The target is a putative restriction endonuclease domain-containing protein from Cyanobacteriota, possibly one domain of it: MSASLLKSNLNTISLEEFLALPETKPASEYIDGRIYQKPMPQFQHSTFQAEIVTSINQIGKPHKTAFAFPELRCNFGGISLVPDISVLRGQNIPFLPNGRVSNKVPLAPDWVIEILSPAQSPLLVMNKIGLAITNGSQLGWLISPQQELIVVYVGDQIPETKKGKDLLPVLDVLGDWQISVDDVFNLLSLQ

The starting design is a 65-residue minibinder: VTDDDLTPEQMDKLFEQFLREHPDQRAKFEKMYPGKSDAEINKLAFAWMRAHRALTGEEGKPPPQ

Structure prediction before any mutation:
């Protein structure tokens, strides 16, 4: 993306114009006429992302009830987000006529998971989850590696900060899967 | 300032004052949570502000002057 185009259009660019721009690395997101580039992931961030996706898919994929995706662009409510992890109910997966997944995801994921990076504004990430919930997401996790806590968002319920042995909410289609904050942070041990 | 930590009740008073002083912020919560009473909006907004302070490591601490 040229620096000139980015500079001239940050507060006036439409969603359609944003989506026509080249993808950036790390990915950029679009909220209310503004473009926000995500930070480069560090090893803990990448470890959480890979291990959580694996954990969810081990449960949901065999029964086609839920699927987790890293870095999936989702376009909804006039915004474009790329959550660290998006979880879709099997019934919400956009398919082509040939039965393969579509590259277009015109919906808020059923469950968004964000992993806070040290340089990232917590308020910005909380706002992204709030926008996803407003547009149809049923569940959100905001993982703070630095604070060793997870803020959970369940529909329009009061958000809660979870720590230690507190159990985390998961999508109902994942059955009786039980996972605590400690279980999530133990994913970083790789031992 | 003799103690760096505020009680939950002291924090709620600061959050309530913030919402009174920033009606645009209150309106965002009302839009996000349609059909909630003023008391319910306060509880939701306080929880959001409390979560933000936990994420920044500032839970219970007084705000800077």
């Amino acid at each position: 993306m040229s620096a000139s185009l980015l500079k001239s259009n940050l507060n006036t660019i439409s969603l359609e114009e944003f989506l026509a721009l080249p993808e950036t690395k790390p990915a950029s997101e679009y909220i209310d006429g503004r473009i926000y580039q995500k930070p480069m992931p560090q090893f803990q961030h990448s470890t959480f992302q890979a291990e959580i996706v694996t954990s969810i898919n081990q449960i949901g994929k065999p029964h086609k009830t839920a699927f987790a995706f890293p870095e999936l662009r989702c376009n909804f409510g006039g915004i474009s987000l790329v959550p660290d992890i998006s979880v879709l109910r099997g019934q919400n997966i956009p398919f082509l006529p040939n039965g393969r997944v579509s590259n277009k995801v015109p919906l808020a994921p059923d469950w968004v998971i964000e992993i806070l990076s040290p340089a990232q504004s917590p308020l910005l990430v909380m706002n992204k989850i709030g926008l996803a919930i407003t547009n149809g997401s049923q569940l959100g996790w905001l993982i703070s590696p630095q604070q060793e806590l997870i803020v959970v968002y369940v529909g329009d319920q009061i958000p809660e900060t979870k720590k230690g042995k507190d159990l985390l909410p998961v999508l109902d289609v994942l059955g009786d899967w039980q996972i605590s904050v400690d279980d999530v942070f133990n994913l970083l041990s790789l031992q | 300032v003799t103690d760096d930590d505020l009680t939950p009740e002291q924090m709620d008073k600061l959050f309530e004052q913030f919402l009174r002083e920033h009606p645009d912020q209150r309106a965002k919560f009302e839009k996000m949570y349609p059909g909630k009473s003023d008391a319910e909006i306060n509880k939701l907004a306080f929880a959001w502000m409390r979560a933000h302070r936990a994420l920044t490591g500032e839970e219970g601490k007084p705000p800077p002057q």

The site spans a helical stretch of the target, from Pro122 to Thr134, and neighbouring strands bearing Leu142, Leu149, Val151 and Thr161, with loop residues Asp156, Ile158 and Pro159 alongside. The starting binder meets this largely nonpolar surface mainly through its third helix. All structures and outcomes here reflect a computational prediction of the interface, and none is an experimental measurement. Each variant edits the reference, meaning the best binder so far, and is compared with it.

Y33I+A54E changes binder Tyr33, which rests against target Asp156, and Ala54, which grazes target Gln147, Leu149 and Thr161. Computed binding goes down sharply. Glu54 forms a hydrogen bond to target Thr161 and a salt bridge with Lys163, while Ile33 finds no steady partner. The new polar contacts may not repay the cost of stripping water from a carboxylate, but either edit could be responsible.

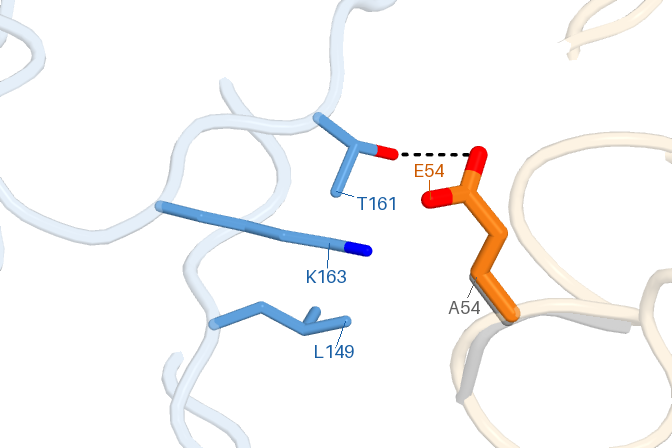
A54E beside target Leu149, Thr161 and Lys163, with the old side chain gray, the new one orange and target residues blue. Only one of the repeated predictions is pictured each time, with dashes for its possible hydrogen bonds; the text follows the consensus of the predictions, so the two can differ.

In Y33H+L55I+G57A, Tyr33 changes along with Leu55, which nestles among target Pro122, Met126, Leu142 and Val151, and Gly57, which skims target Gln147. The combination is predicted to impair binding severely. The binder can no longer be placed reliably, so its contacts are unknown. Isoleucine branches closer to the backbone than leucine and may fit that nonpolar patch poorly.

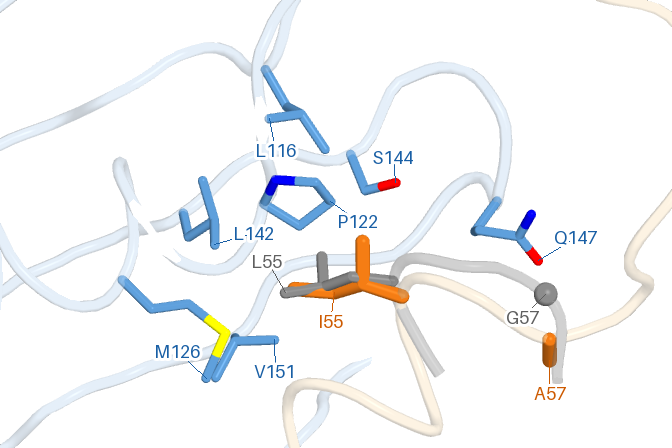
L55I and G57A with target Pro122, Met126, Leu142, Gln147 and Val151.

E21Q+W48Y replaces Glu21, which has no steady target contact, and Trp48, which lies across target Met126, Gly130, Tyr153 and Pro159. Here computed binding goes down. Tyr48 keeps those partners except Gly130, and Gln21 stays off the interface. Binder Tyr33 trades target Asp156 for Thr134, and binder Met32 reaches target Leu131, suggesting a shift in how the binder sits.

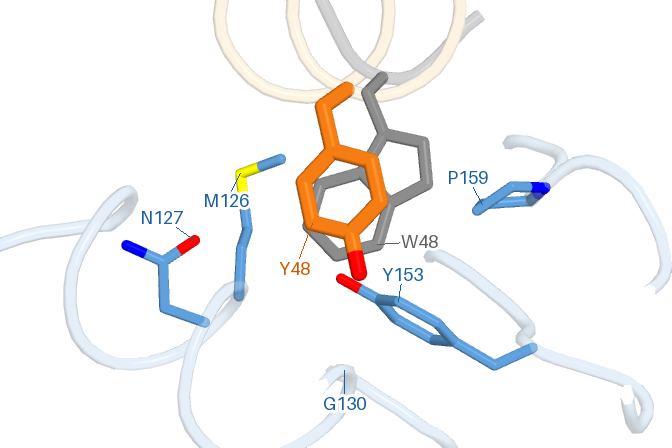
W48Y with target Met126, Gly130, Tyr153 and Pro159.

K43Y+A51M alters Lys43, at the fringe of target Ile158, and Ala51, which sits against target Val151. A large drop in computed binding follows. Tyr43 remains peripheral, while Met51 touches target Met126, Val151 and Pro159. Binder Trp48 loses target Gly130 and Tyr153, so the long methionine may be crowding its neighbour one helical turn away.

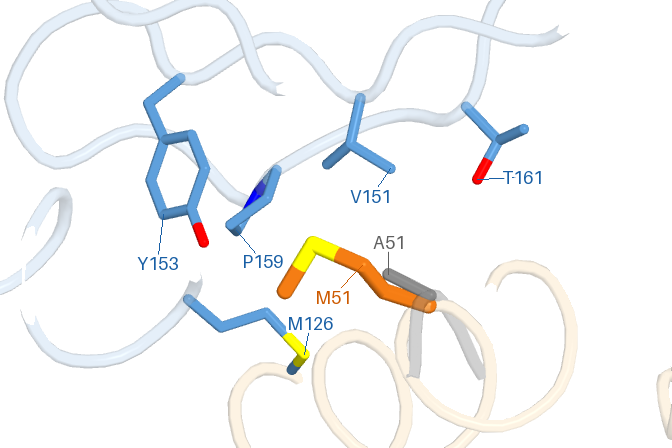
A51M among target Met126, Val151, Tyr153 and Pro159.

A47L+A51N changes the same Ala51 together with Ala47, which only brushes target Ile158 and Pro159. This pair is predicted to improve binding, and both edits enter the reference. Leu47 leans on target Ile158, while Asn51 keeps Val151, adds Pro159 and hydrogen-bonds to Thr161. Binder Phe18, His22 and Gln25 now gather on target Leu123. In exchange, binder Tyr33 leaves target Asp156, Lys36 loses its salt bridge there, and binder Leu44 leaves target Ile158. A short amide plausibly suits a spot where polar groups border nonpolar ones, though neither edit is tested alone.

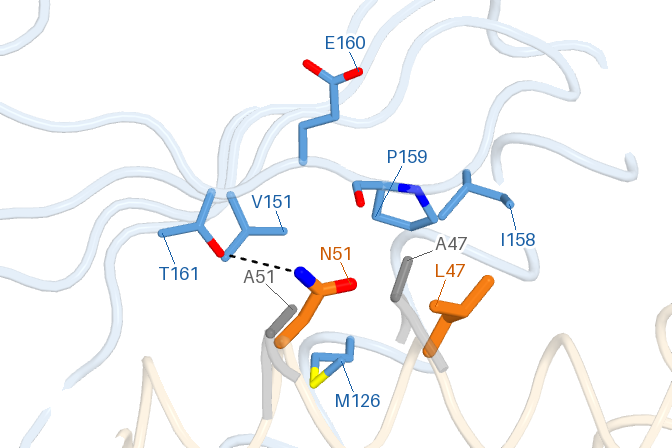
A47L and A51N with target Val151, Ile158, Pro159 and Thr161.

F18K+L47Y+L55M edits Phe18, which contacts target Leu123, Leu47, which contacts target Ile158, and Leu55 in its nonpolar patch. Computed binding falls steeply, and no dependable arrangement of the complex emerges. A charge beside Leu123, a bulkier ring at 47 or a more flexible chain at 55 could each contribute.

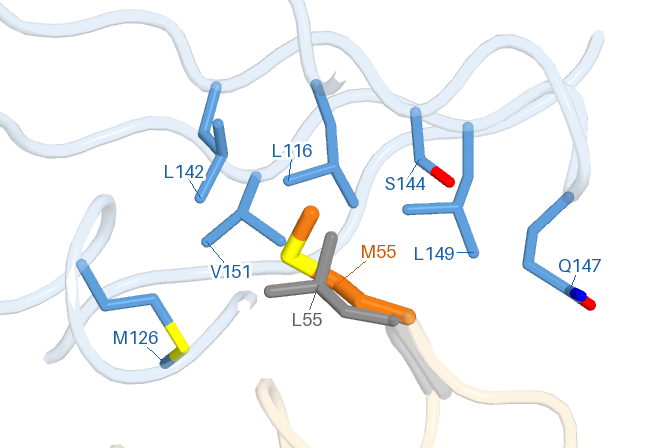
L55M with target Met126, Leu142, Leu149 and Val151.

K31R+Y33K+H52F acts on Lys31, which in this reference pairs with target Asp32, on Tyr33, now against target Thr134, and on His52, which meets target Pro122, Leu123 and Met126. The set is predicted to impair binding. Arg31 keeps the salt bridge and adds target Leu131 and a hydrogen bond to the Gly77 backbone. Lys33 pairs with target Asp156, and Phe52 retains the histidine's partners. Binder positions 32 and 33 both let go of Thr134, which may outweigh the gains.

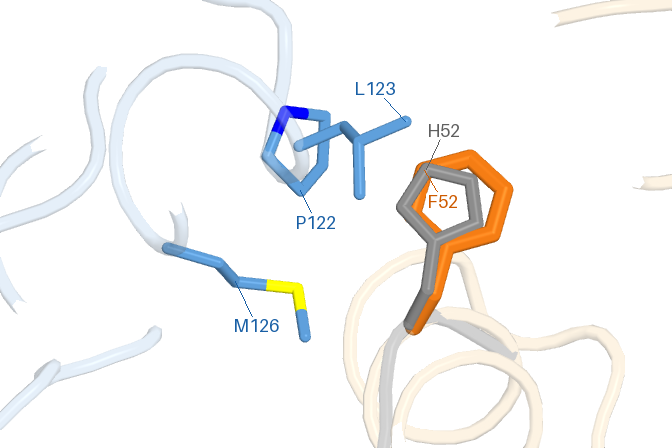
H52F next to target Pro122, Leu123 and Met126.

L47K+A54V+T56A replaces Leu47 on target Ile158, the lightly engaged Ala54, and Thr56 on target Pro122. Computed binding goes down by a wide margin. Lys47 keeps Ile158 and forms a salt bridge with target Glu160, Val54 meets target Leu149, and Ala56 hardly reaches Pro122. Several starting contacts return, but binder Met32 and Tyr33 leave the target helix around Leu131 and Thr134. Again, new charge pairs may be poor compensation for leaving that helix.

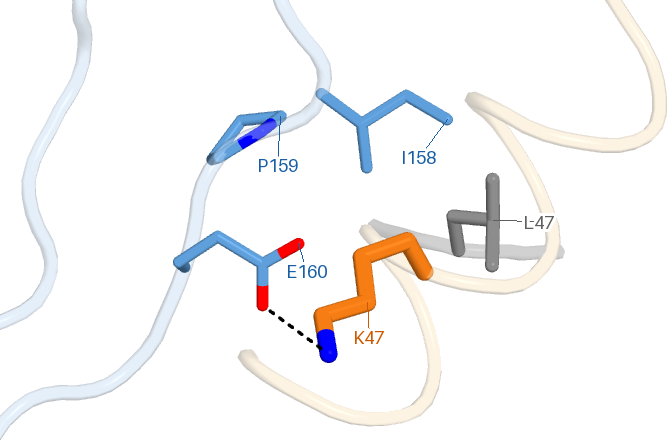
L47K beside target Ile158, Pro159 and Glu160.

K31E+A54V+L55Y changes the lysine paired with target Asp32, the alanine near target Leu149 and the leucine in the patch around target Leu142. The variant is predicted to impair binding greatly and has no trustworthy docked position. Glu31 would be expected to repel Asp32, and tyrosine may be too large and polar for the leucine's place.

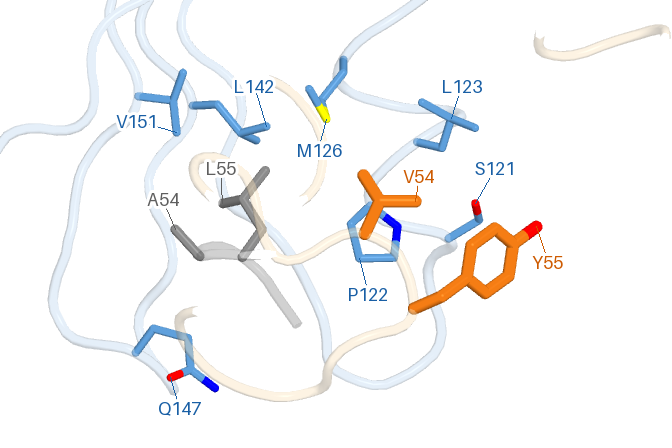
L55Y and A54V, laid onto the earlier design's pose, with target Pro122, Met126, Leu142 and Val151.

Q25R+A54F+L55Y edits Ala54 and Leu55 again, along with Gln25, which touches target Leu123 and hydrogen-bonds to Asn127. Computed binding drops heavily, and the placement is again uncertain. The shared L55Y is a natural suspect, although a ring at 54 or the loss of the glutamine's hydrogen bond could also matter.

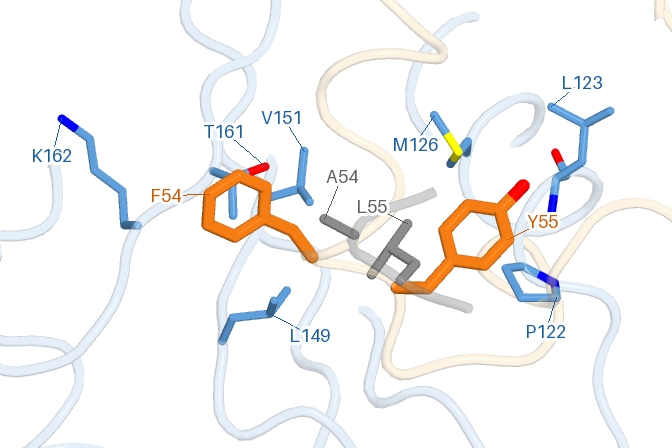
L55Y and A54F, laid onto the earlier design's pose, with target Pro122, Met126, Leu149 and Thr161.

H22F+L47A+W48A replaces His22 on target Leu123, Leu47 on target Ile158, and Trp48, which spreads over target Met126, Asn127, Gly130, Tyr153 and Pro159. Computed binding goes up, and this variant becomes the reference. Phe22 stays on Leu123, while both alanines make only glancing contact. Binder Leu44 regains Ile158 and binder Leu55 adds target Leu149, although His52 loses target Met126 and Thr56 loses target Pro122. Phenylalanine may suit the nonpolar Leu123 better, and trimming bulk may let the third helix settle differently, but the credit cannot be divided. With position 47 back to alanine, only A51N survives from the earlier gain.

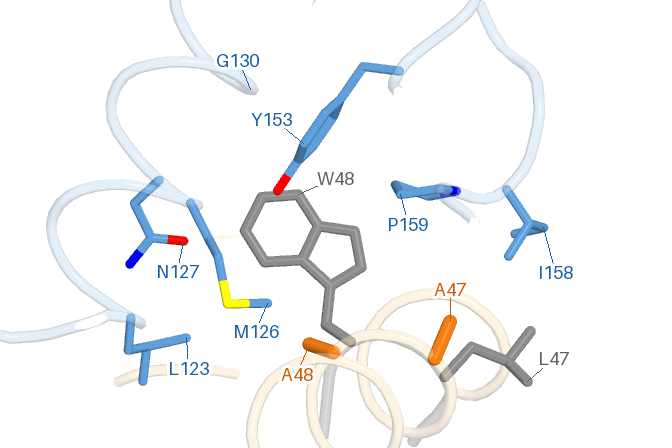
W48A and L47A with target Met126, Gly130, Tyr153, Ile158 and Pro159.

Y33L+A47P+G57Y alters Tyr33, which lies on target Thr134, and two marginal residues, Ala47 near target Ile158 and Gly57 near target Gln147. These edits are predicted to impair binding strongly, leaving no reliable model of the contacts. Proline cannot donate a backbone hydrogen bond and probably disturbs the third helix, though the other edits may share the blame.

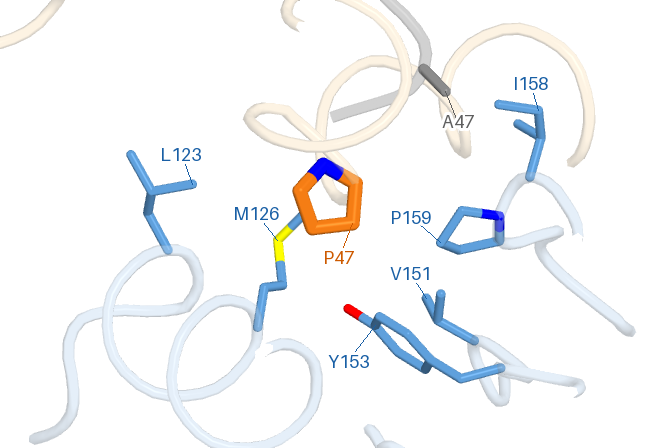
A47P, laid onto the earlier design's pose, with target Met126, Tyr153, Ile158 and Pro159.

K31L+L55T substitutes the lysine at target Asp32 and the leucine now surrounded by target Pro122, Met126, Leu142, Leu149 and Val151. Computed binding goes far down, with the binder's position unresolved. Leucine cannot form the salt bridge, and a small, polar threonine would probably cover the nonpolar patch poorly.

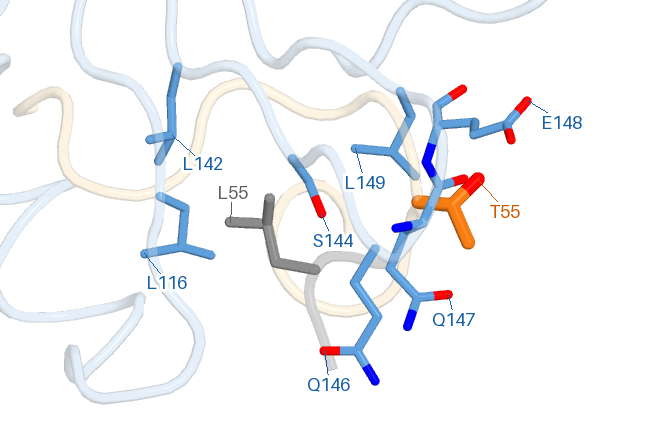
L55T, laid onto the earlier design's pose, with target Leu116, Leu142, Ser144 and Leu149.

F18Y+A48S adds a hydroxyl to Phe18, which rests on target Leu123, and to Ala48, which just reaches target Met126. Computed binding is essentially unchanged, so the reference stands. Tyr18 loosens from Leu123, Ser48 remains marginal, and binder Met32 loses target Thr134. Binder Asn51 gains a hydrogen bond to the backbone of target Thr161 and binder His52 recovers Met126, so gains and losses may cancel.

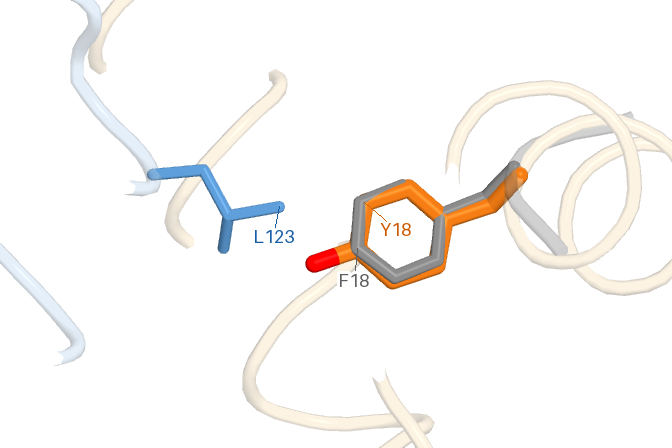
F18Y beside target Leu123.

K31N+K43V changes Lys31, the partner of target Asp32, and Lys43, which skirts target Ile158. Computed binding holds about level, and neither edit is kept. Asn31 has no steady contact, while Val43 settles against Ile158. Unless the valine masks a loss, the salt bridge matters little, which points toward position 55 in the earlier variants that changed both 31 and 55.

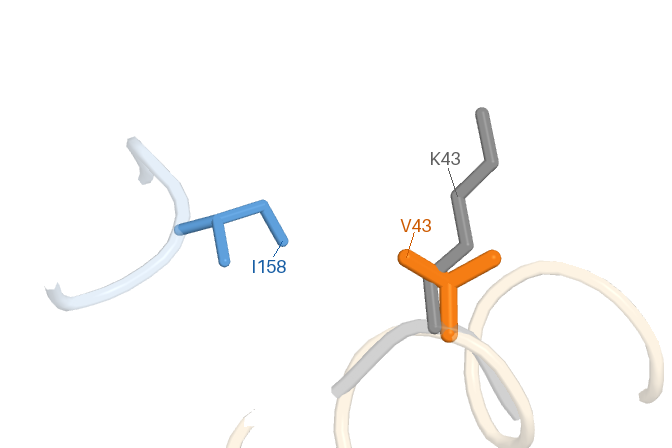
K43V beside target Ile158.

The best design overall carries H22F+W48A+A51N and is predicted to bind far better than the start, with a confidently modelled interface: VTDDDLTPEQMDKLFEQFLREFPDQRAKFEKMYPGKSDAEINKLAFAAMRNHRALTGEEGKPPPQ

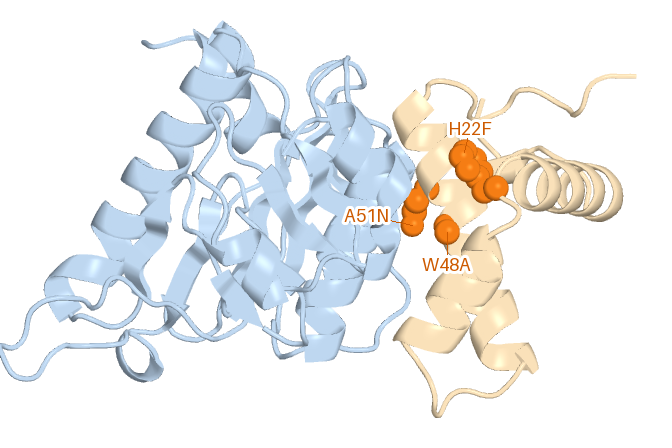
The whole final complex, with the target pale blue, the binder pale orange and side chains that differ from the start as orange spheres.

The predictions favor a binder that covers both the target's helix and its adjacent strands. Leucine at binder position 55 fills the patch formed by target Pro122, Met126, Leu142, Leu149 and Val151. Every variant with isoleucine, methionine, tyrosine or threonine there fares far worse, though always alongside other edits. At 51, the favored side chain is a short amide that hydrogen-bonds to target Thr161 and the Pro159 backbone. Alanine suffices at 47 and 48, with binder Leu44 covering target Ile158.

On the helical side, the favored design surrounds target Leu123 with binder Phe18, Phe22, His52 and Gln25, the last also hydrogen-bonding to target Asn127. Binder Met32 and Tyr33 offer nonpolar surface around target Thr134. Salt bridges, such as binder Lys31 to target Asp32 and binder Glu59 to target Lys163, look secondary, since no variant that introduces a new charged side chain raises computed binding. The predictions argue against replacing Leu55, enlarging Ala54, placing a long side chain at 51, putting proline in the third helix, or giving up contact with the target helix for extra charge pairs.